Researcher: The target is bovine von Willebrand factor A domain-containing protein 7 (VWA7).

Target sequence: ASSLSFVLDTTGSMGEEINAAKIQARHIVEQRRGTPMEPTQYVLVPFHDPGFGPVFTTSDPDSFWQQLNEMHALGGGDEPEMCLSALELALLHTPPLSDIFVFTDASPKDAFLTNRVESLTQERRCRVTFLVTEDPSRAQGRARREVLSPLRFEPYEAVALASGGEVIFTEDQYIQDVAAIVGDSIADLVTLPL

Starting nanobody, numbered sequentially rather than by an antibody scheme: QLQLVESGGGLVQPGGSLRLSCAASGFTFSYYGMAWVRQPHGKGLEYIATISGSGYRTYYSDSVKGRFTISRDNAKNTLYLQMNSLKPEDTAMYYCATPRYFIGGYEDYKGQGTQVTVSS

The two are predicted to dock like this:
Amino acid sequence: ASSLSFVLDTTGSMGEEINAAKIQARHIVEQRRGTPMEPTQYVLVPFHDPGFGPVFTTSDPDSFWQQLNEMHALGGGDEPEMCLSALELALLHTPPLSDIFVFTDASPKDAFLTNRVESLTQERRCRVTFLVTEDPSRAQGRARREVLSPLRFEPYEAVALASGGEVIFTEDQYIQDVAAIVGDSIADLVTLPL
Amino acid sequence: QLQLVESGGGLVQPGGSLRLSCAASGFTFSYYGMAWVRQPHGKGLEYIATISGSGYRTYYSDSVKGRFTISRDNAKNTLYLQMNSLKPEDTAMYYCATPRYFIGGYEDYKGQGTQVTVSS
């Protein structure tokens, strides 16, 4: 039994990423519908500044798709965001041996949770993949005088490594294609011998 | 306590090479990504290269891509920057950095720096 779980940044800058998550979720759901690989549970945890959640869970793929389809970008957009708090909540609601996908364009505001989340991925045996629409080497913040550290994404790298997943940095125009490729790879990996 | 000590800077002619080192202590080096940051006199900081804790992921700014190579030796707790084809505009104070986490984000801890001067 497995879950398809999404942790979704819904700040105002995330329009293309939210759309990519909707398309990817629909693609995975339709590919697996009626097969042994169909997830038994679906989890969605949105986040933004200043908050995160609530968690949405369902066993019905159509209800999950409808919930994602109703998501829209909220205002705001300051870096960083509450990504790790949302991911912790998702891990607590995701059954073992599941994949969790995180969509964001921002570094975490709550990086102090890194070790906690690493441990939780290992306890829950979940693989976490981050799809980040940002160039980690970009030094200029949205305010022109801010200098951004490329190490600001290290918490995501640490969590991904601990979980057996990865961090994929990409751009808005490619995010839908990247999400599709990642989704296809996960479908191949879910075939386990028993 | 946490310390980062840069070395290897100096005066070099354009087109020359230098290798910078950063000795790290006071923390578990292999758990953290590292960066090289430079600051030309009277100007802002520029993050020029980063490397993940394991060493498998690296990123470079466009200003140094193809000329500089970041590496690390986790057994020796040491970060390196190999600088080739140096230009006068590479003249700066060079720092190594590692993240420190706090509520609301994080900040990079930087060493004292080592000066690199590229001139005829």
């Amino acid at each position: 039994a497995s879950s398809l779980s999404f942790v979704l940044d819904t700040t105002g800058s995330m329009g293309e990423e939210i759309n990519a998550a909707k398309i990817q979720a629909r693609h995975i759901v339709e590919q697996r519908r009626g097969t042994p690989m169909e997830p038994t549970q679906y989890v969605l945890v949105p986040f933004h500044d200043p908050g995160f959640g609530p968690v949405f869970t369902t066993s019905d793929p159509d209800s999950f798709w409808q919930q994602l389809n109703e998501m829209h970008a909220l205002g705001g957009g300051d870096e960083p965001e509450m990504c790790l708090s949302a991911l912790e909540l998702a891990l607590l609601h995701t059954p073992p041996l599941s994949d969790i996908f995180v969509f964001t364009d921002a570094s975490p505001k709550d990086a102090f949770l890194t070790n906690r989340v690493e441990s939780l991925t290992q306890e829950r045996r979940c693989r976490v993949t981050f799809l980040v629409t940002e160039d980690p080497s970009r030094a200029q913040g949205r305010a022109r005088r801010e200098v951004l550290s490329p190490l600001r994404f290290e918490p995501y790298e640490a969590v991904a490594l601990a979980s057996g997943g990865e961090v994929i940095f990409t751009e808005d125009q490619y995010i839908q294609d990247v999400a599709a490729i990642v989704g296809d790879s996960i479908a191949d990996l879910v075939t386990l011998p028993l | 306590q946490l310390q980062l000590v840069e070395s290897g800077g100096g005066l070099v002619q354009p087109g020359g090479s230098l290798r910078l080192s950063c000795a790290a202590s006071g923390f578990t080096f292999s758990y953290y990504g590292m960066a090289w940051v430079r600051q030309p006199h009277g100007k802002g900081l520029e993050y020029i290269a980063t490397i993940s804790g394991s060493g498998y992921r690296t990123y470079y700014s466009d200003s140094v891509k193809g000329r500089f190579t970041i590496s690390r030796d986790n057994a020796k707790n040491t970060l390196y920057l190999q600088m080739n084809s140096l230009k006068p505009e590479d003249t700066a104070m060079y720092y190594c950095a590692t993240p420190r986490y706090f509520i609301g984000g994080y900040e990079d801890y930087k060493g004292q720096g080592t000066q690199v001067t590229v001139s005829s």

Modeller: Every structure and binding effect described here is predicted by computation, not measured.

Researcher: What happens with serine in place of the binder's Tyr56 and tryptophan in place of Tyr59?

Modeller: Neither tyrosine has assignable contacts, because the starting nanobody has no reliable placement on the target. The variant comes out level in the prediction, equally unsettled, so the start remains the working design.

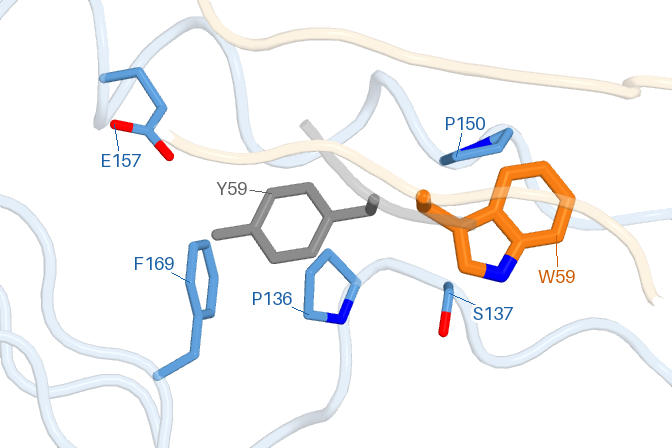
Tryptophan in place of Tyr59, with the old side chain gray, the new one orange and target residues, including Pro136 and Ser137, blue. Each close-up shows one of several predicted models, with close polar atoms joined by dashes; the text goes by what most predictions agree on, which may be fewer bonds.

Researcher: And serine in place of Asp108?

Modeller: Asp108 has no defined partner either. The prediction is just as poor: removing this charge leaves the binder unplaced, and the mutation is dropped.

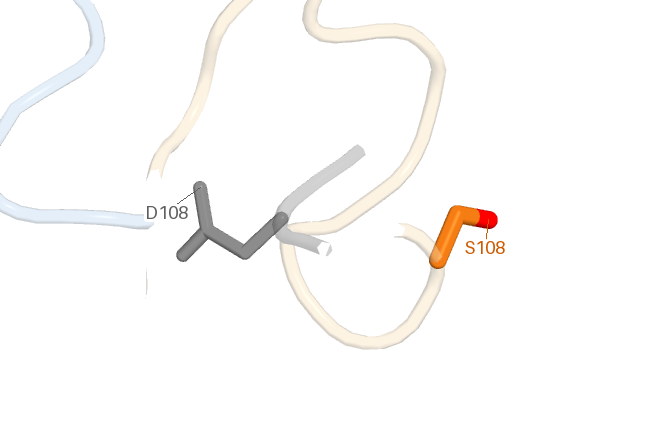
Serine in place of Asp108, with the old binder laid onto the new pose.

Researcher: What about threonine in place of Ser52 with serine in place of Tyr56?

Modeller: Again there are no dependable contacts to begin with. The pair comes out neither ahead nor behind, offers no interface to interpret, and is set aside.

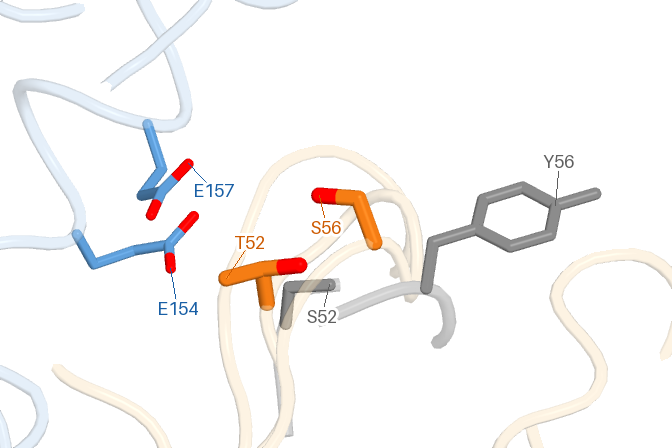
Threonine in place of Ser52 and serine in place of Tyr56, with target Glu154 and Glu157.

Researcher: And arginine in place of Tyr31 with serine in place of Tyr56?

Modeller: Both tyrosines start without known partners. This variant comes out ahead in the prediction and becomes the working design. Arg31 forms a salt bridge with target Glu118, while Ser56 makes no lasting contact. The charge pair probably helps locate the binder, though the two mutations are not separated here.

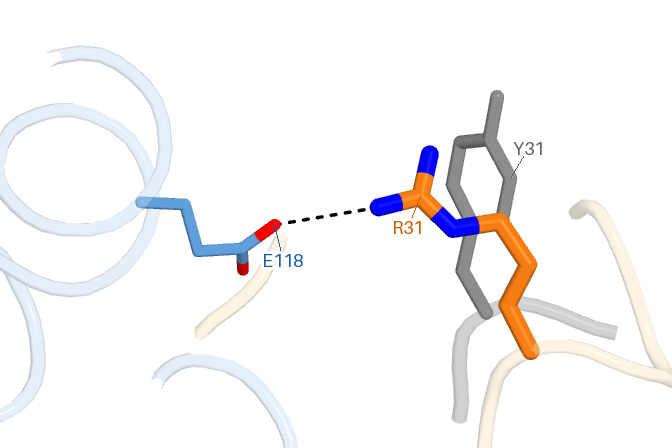
Arginine in place of Tyr31, with target Glu118.

Researcher: What does methionine in place of Ala35 do?

Modeller: Ala35, just after the first binding loop, rests against target Leu151. The variant falls far behind in the prediction and loses its defined placement. There is probably room for a methyl group but not methionine's long chain, so alanine stays.

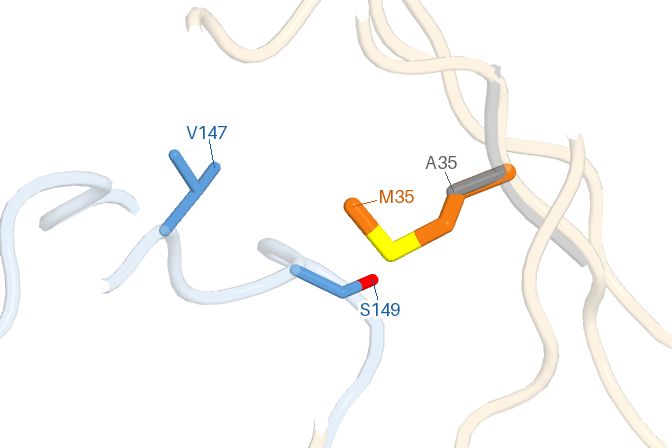
Methionine in place of Ala35, with target Val147 and Ser149 and the old binder laid onto the new pose.

Researcher: How about tyrosine in place of Thr50 and alanine in place of Ser61?

Modeller: Thr50 lies against target Pro150, and Ser61 has no steady partner. The pair comes out far ahead in the prediction, and both are kept. Tyr50 covers target Pro150, Leu151 and Glu154 and hydrogen bonds to that glutamate, while the binder's Tyr47 gains contact with target Leu148. Ala61 stays unengaged. A ring tipped with a hydroxyl plausibly suits this nonpolar patch beside an acid, although Tyr50 is not tested alone.

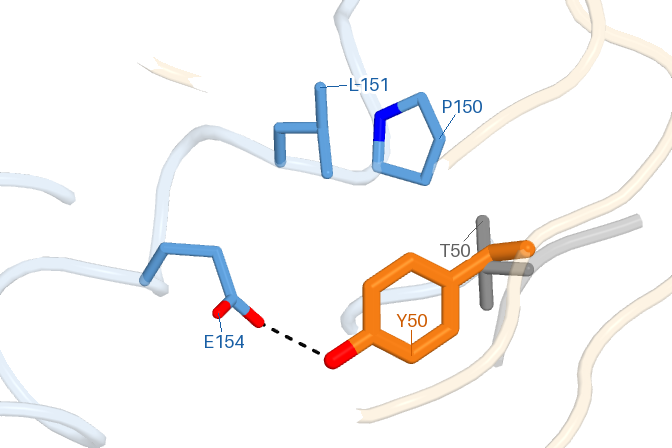
Tyrosine in place of Thr50, with target Pro150, Leu151 and Glu154.

Researcher: And tyrosine in place of Arg31 with serine in place of Ala61?

Modeller: Arg31 pairs with target Glu118, while Ala61 touches nothing consistently. The prediction puts this variant far behind, with no trustworthy pose, so it is discarded. Losing the salt bridge is a likely cause, but tyrosine's bulk or the mutation at 61 could contribute.

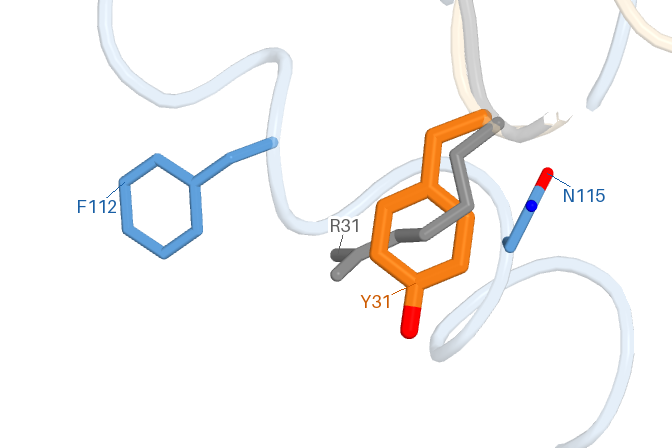
Tyrosine in place of Arg31, with target Phe112 and Asn115 and the old binder laid onto the new pose.

Researcher: What about phenylalanine in place of Tyr50, arginine in place of Ser52 and tryptophan in place of Tyr106?

Modeller: Tyr50 holds the patch around target Glu154, and Ser52 is unengaged. Tyr106, in the third loop, meets target Ala111 and hydrogen bonds to the backbone of Leu151. The variant comes out far behind and is dropped. It has no settled pose, perhaps because both hydrogen-bonding hydroxyls are gone, but no single mutation can be blamed.

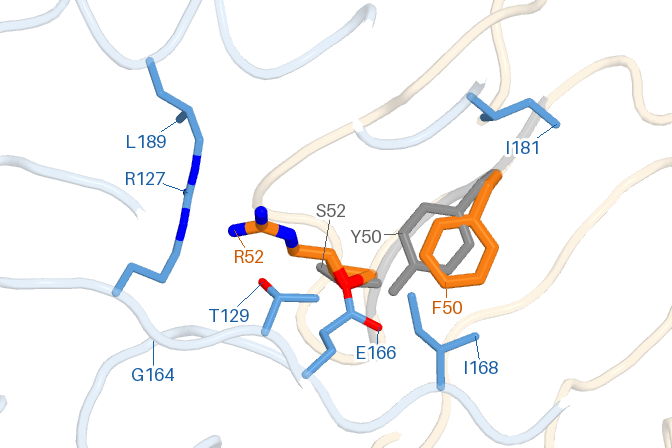
Phenylalanine in place of Tyr50 and arginine in place of Ser52, with target residues including Arg127, Glu166 and Ile168 and the old binder laid onto the new pose.

Researcher: And tyrosine in place of Gly53, threonine in place of Phe102, glycine in place of Ile103 and tryptophan in place of Tyr106?

Modeller: Gly53 and Ile103 lack steady contacts, Phe102 grazes target Phe112, and Tyr106 meets target Ala111 and Leu151. This variant edges slightly ahead in the prediction, and all four mutations join the working design. Tyr53 leans on target Leu161, and Trp106 spreads across target Ala111, Thr114, Glu154, Pro155 and Ala158. Thr102 and Gly103 stay free, while the binder's Tyr101 shifts from target Ala111 and Pro155 to Phe112 and Asn115. Broader aromatic contact with the helices may explain the small gain, but the credit cannot be divided.

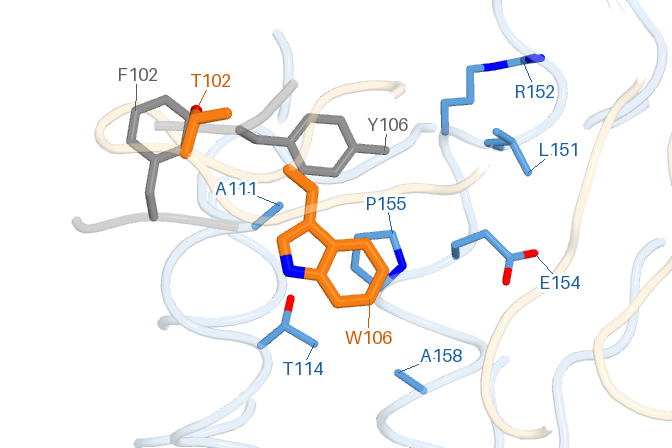
Tryptophan in place of Tyr106 and threonine in place of Phe102, with target residues including Ala111, Thr114, Pro155 and Ala158.

Researcher: What does serine in place of Arg31 do?

Modeller: Arg31 now lies along target Leu161 as well as pairing with Glu118. Serine comes out behind in the prediction, so arginine stays. Ser31 only brushes Leu161 and is presumably too short, besides lacking the charge. Elsewhere, the binder's Tyr59 loses target Pro136, and its Tyr101 loses target Asn115.

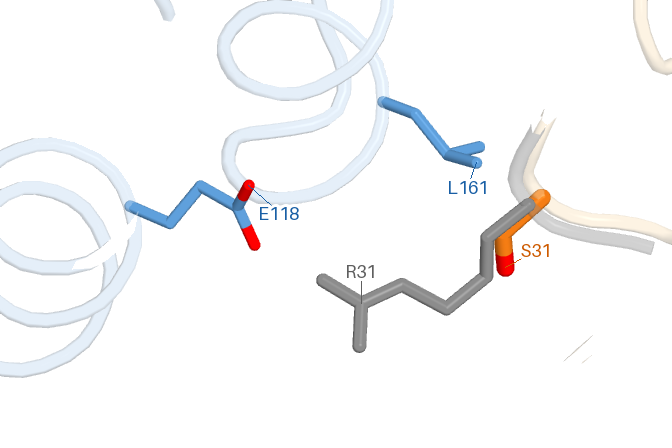
Serine in place of Arg31, with target Glu118 and Leu161.

Researcher: And aspartate in place of Tyr59?

Modeller: Tyr59 sits against Pro136 and Ser137 in a target loop. The variant lands far behind in the prediction and can no longer be placed reliably, so tyrosine stays. Aspartate probably fails by putting a small charged group where a broad ring covers proline.

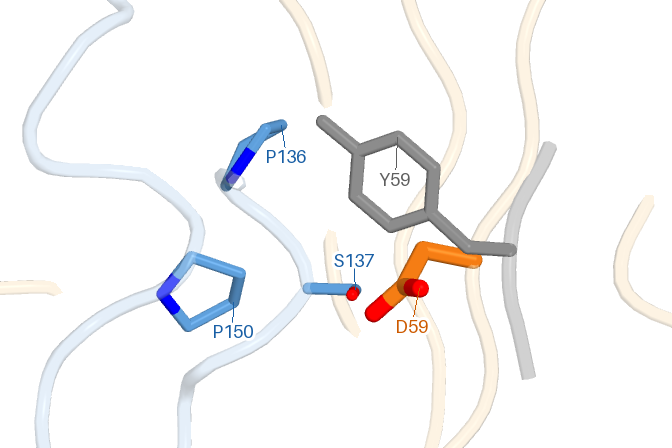
Aspartate in place of Tyr59, with target Pro136, Ser137 and Pro150.

Researcher: How does arginine in place of Ser52 fare alone?

Modeller: Ser52, in the second loop, has no regular partner. Arginine comes out ahead in the prediction and enters the working design. It lies against target Glu157 and forms salt bridges with both Glu157 and Glu166, apparently reaching acids that serine cannot. The earlier setback involving Arg52 therefore probably reflects its accompanying mutations or that older background.

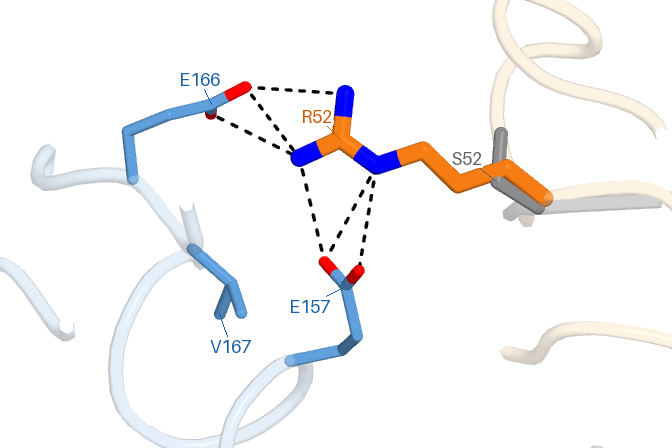
Arginine in place of Ser52, with target Glu157, Glu166 and Val167.

Researcher: What about serine in place of Arg31, aspartate in place of Gly104 and isoleucine in place of Gly105?

Modeller: Arg31 engages target Glu118 and Leu161, Gly104 is free, and Gly105 skims target Phe112. The variant comes out about level and is not adopted. Ser31 grazes Leu161, Asp104 grazes Phe112, and Ile105 has no steady contact. These contacts do not explain why losing the salt bridge is tolerated now, though Arg52 or the third-loop mutations may compensate.

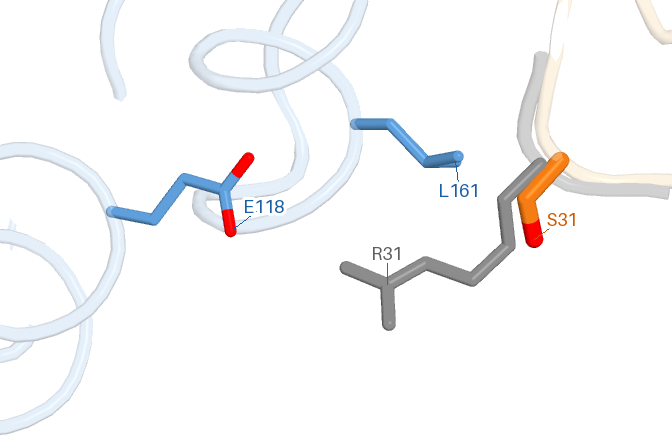
Serine in place of Arg31, with target Glu118 and Leu161.

Researcher: And lysine in place of Arg31, again with aspartate in place of Gly104 and isoleucine in place of Gly105?

Modeller: The starting contacts are the same, chiefly Arg31 with target Glu118 and Leu161. The prediction is again roughly even, leaving the working design unchanged. Lys31 keeps the salt bridge but loses Leu161, and the other two behave as before. With lysine and serine faring alike, a charge at 31 seems to matter little in this background.

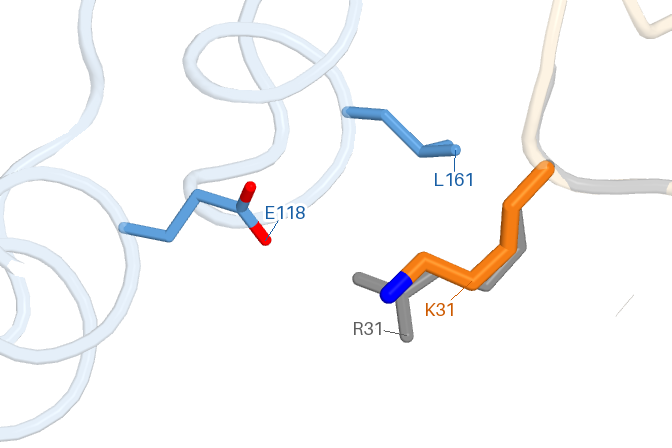
Lysine in place of Arg31, with target Glu118 and Leu161.

Researcher: How about serine in place of Arg31, tyrosine in place of Gly104 and isoleucine in place of Gly105?

Modeller: Arg31 again starts on target Glu118 and Leu161, and of the glycines only Gly105 brushes target Phe112. This variant slips slightly behind in the prediction and is not kept. Tyr104 settles against Phe112, the binder's Tyr101 gains target Thr114, and Trp106 hydrogen bonds to the backbone of target Ala111. Ser31 scarcely reaches Leu161, and Ile105 stays free. The added contacts bring no predicted benefit and do not explain the small decline.

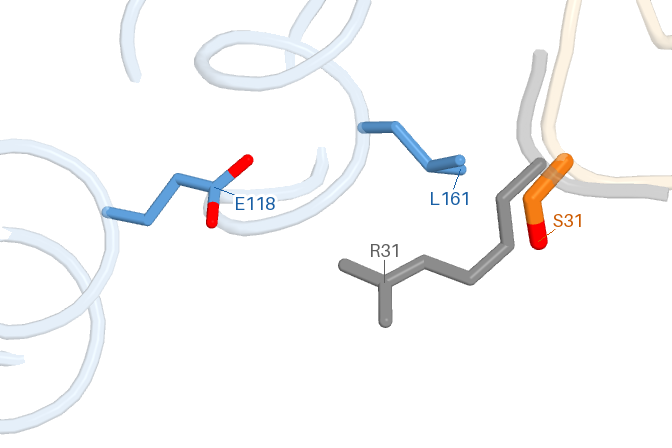
Serine in place of Arg31, with target Glu118 and Leu161.

Researcher: Which design is best overall?

Modeller: The working design carrying Arg31, Tyr50, Arg52, Tyr53, Ser56, Ala61, Thr102, Gly103 and Trp106. It comes out far ahead of the start, with a confidently predicted interface.

Its sequence: QLQLVESGGGLVQPGGSLRLSCAASGFTFSRYGMAWVRQPHGKGLEYIAYIRYSGSRTYYADSVKGRFTISRDNAKNTLYLQMNSLKPEDTAMYYCATPRYTGGGWEDYKGQGTQVTVSS

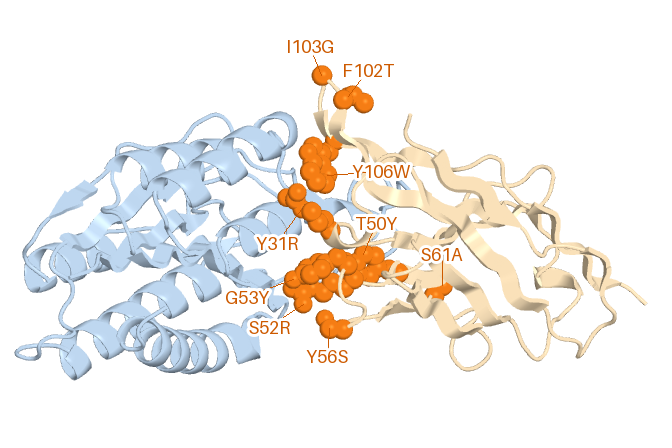
The whole final complex, with the target pale blue, the binder pale orange and side chains that differ from the start as orange spheres.

Researcher: So what does this target want from a binder?

Modeller: The predictions favor aromatic cover of the target's loop from Val147 to Leu151 and the nearby helices. The binder supplies it through Tyr47, Tyr50, Tyr53, Tyr101 and Trp106, with Tyr50 also hydrogen bonding to target Glu154. They favor keeping a small residue at binder position 35, against target Leu151, and a ring at 59, against target Pro136 and Ser137.

They also favor long, positive side chains facing the target's acids. The binder's Arg52 reaches target Glu157 and Glu166, its original Arg57 shares Glu157, and its Arg31 pairs with target Glu118, although that arginine is replaceable in some combinations.

The predictions argue against bulk at 35, aspartate at 59 and, less certainly, removing Tyr50's hydroxyl. Enlarging the glycines at 104 and 105 shows no net predicted gain in the combinations tried, even when it adds contacts.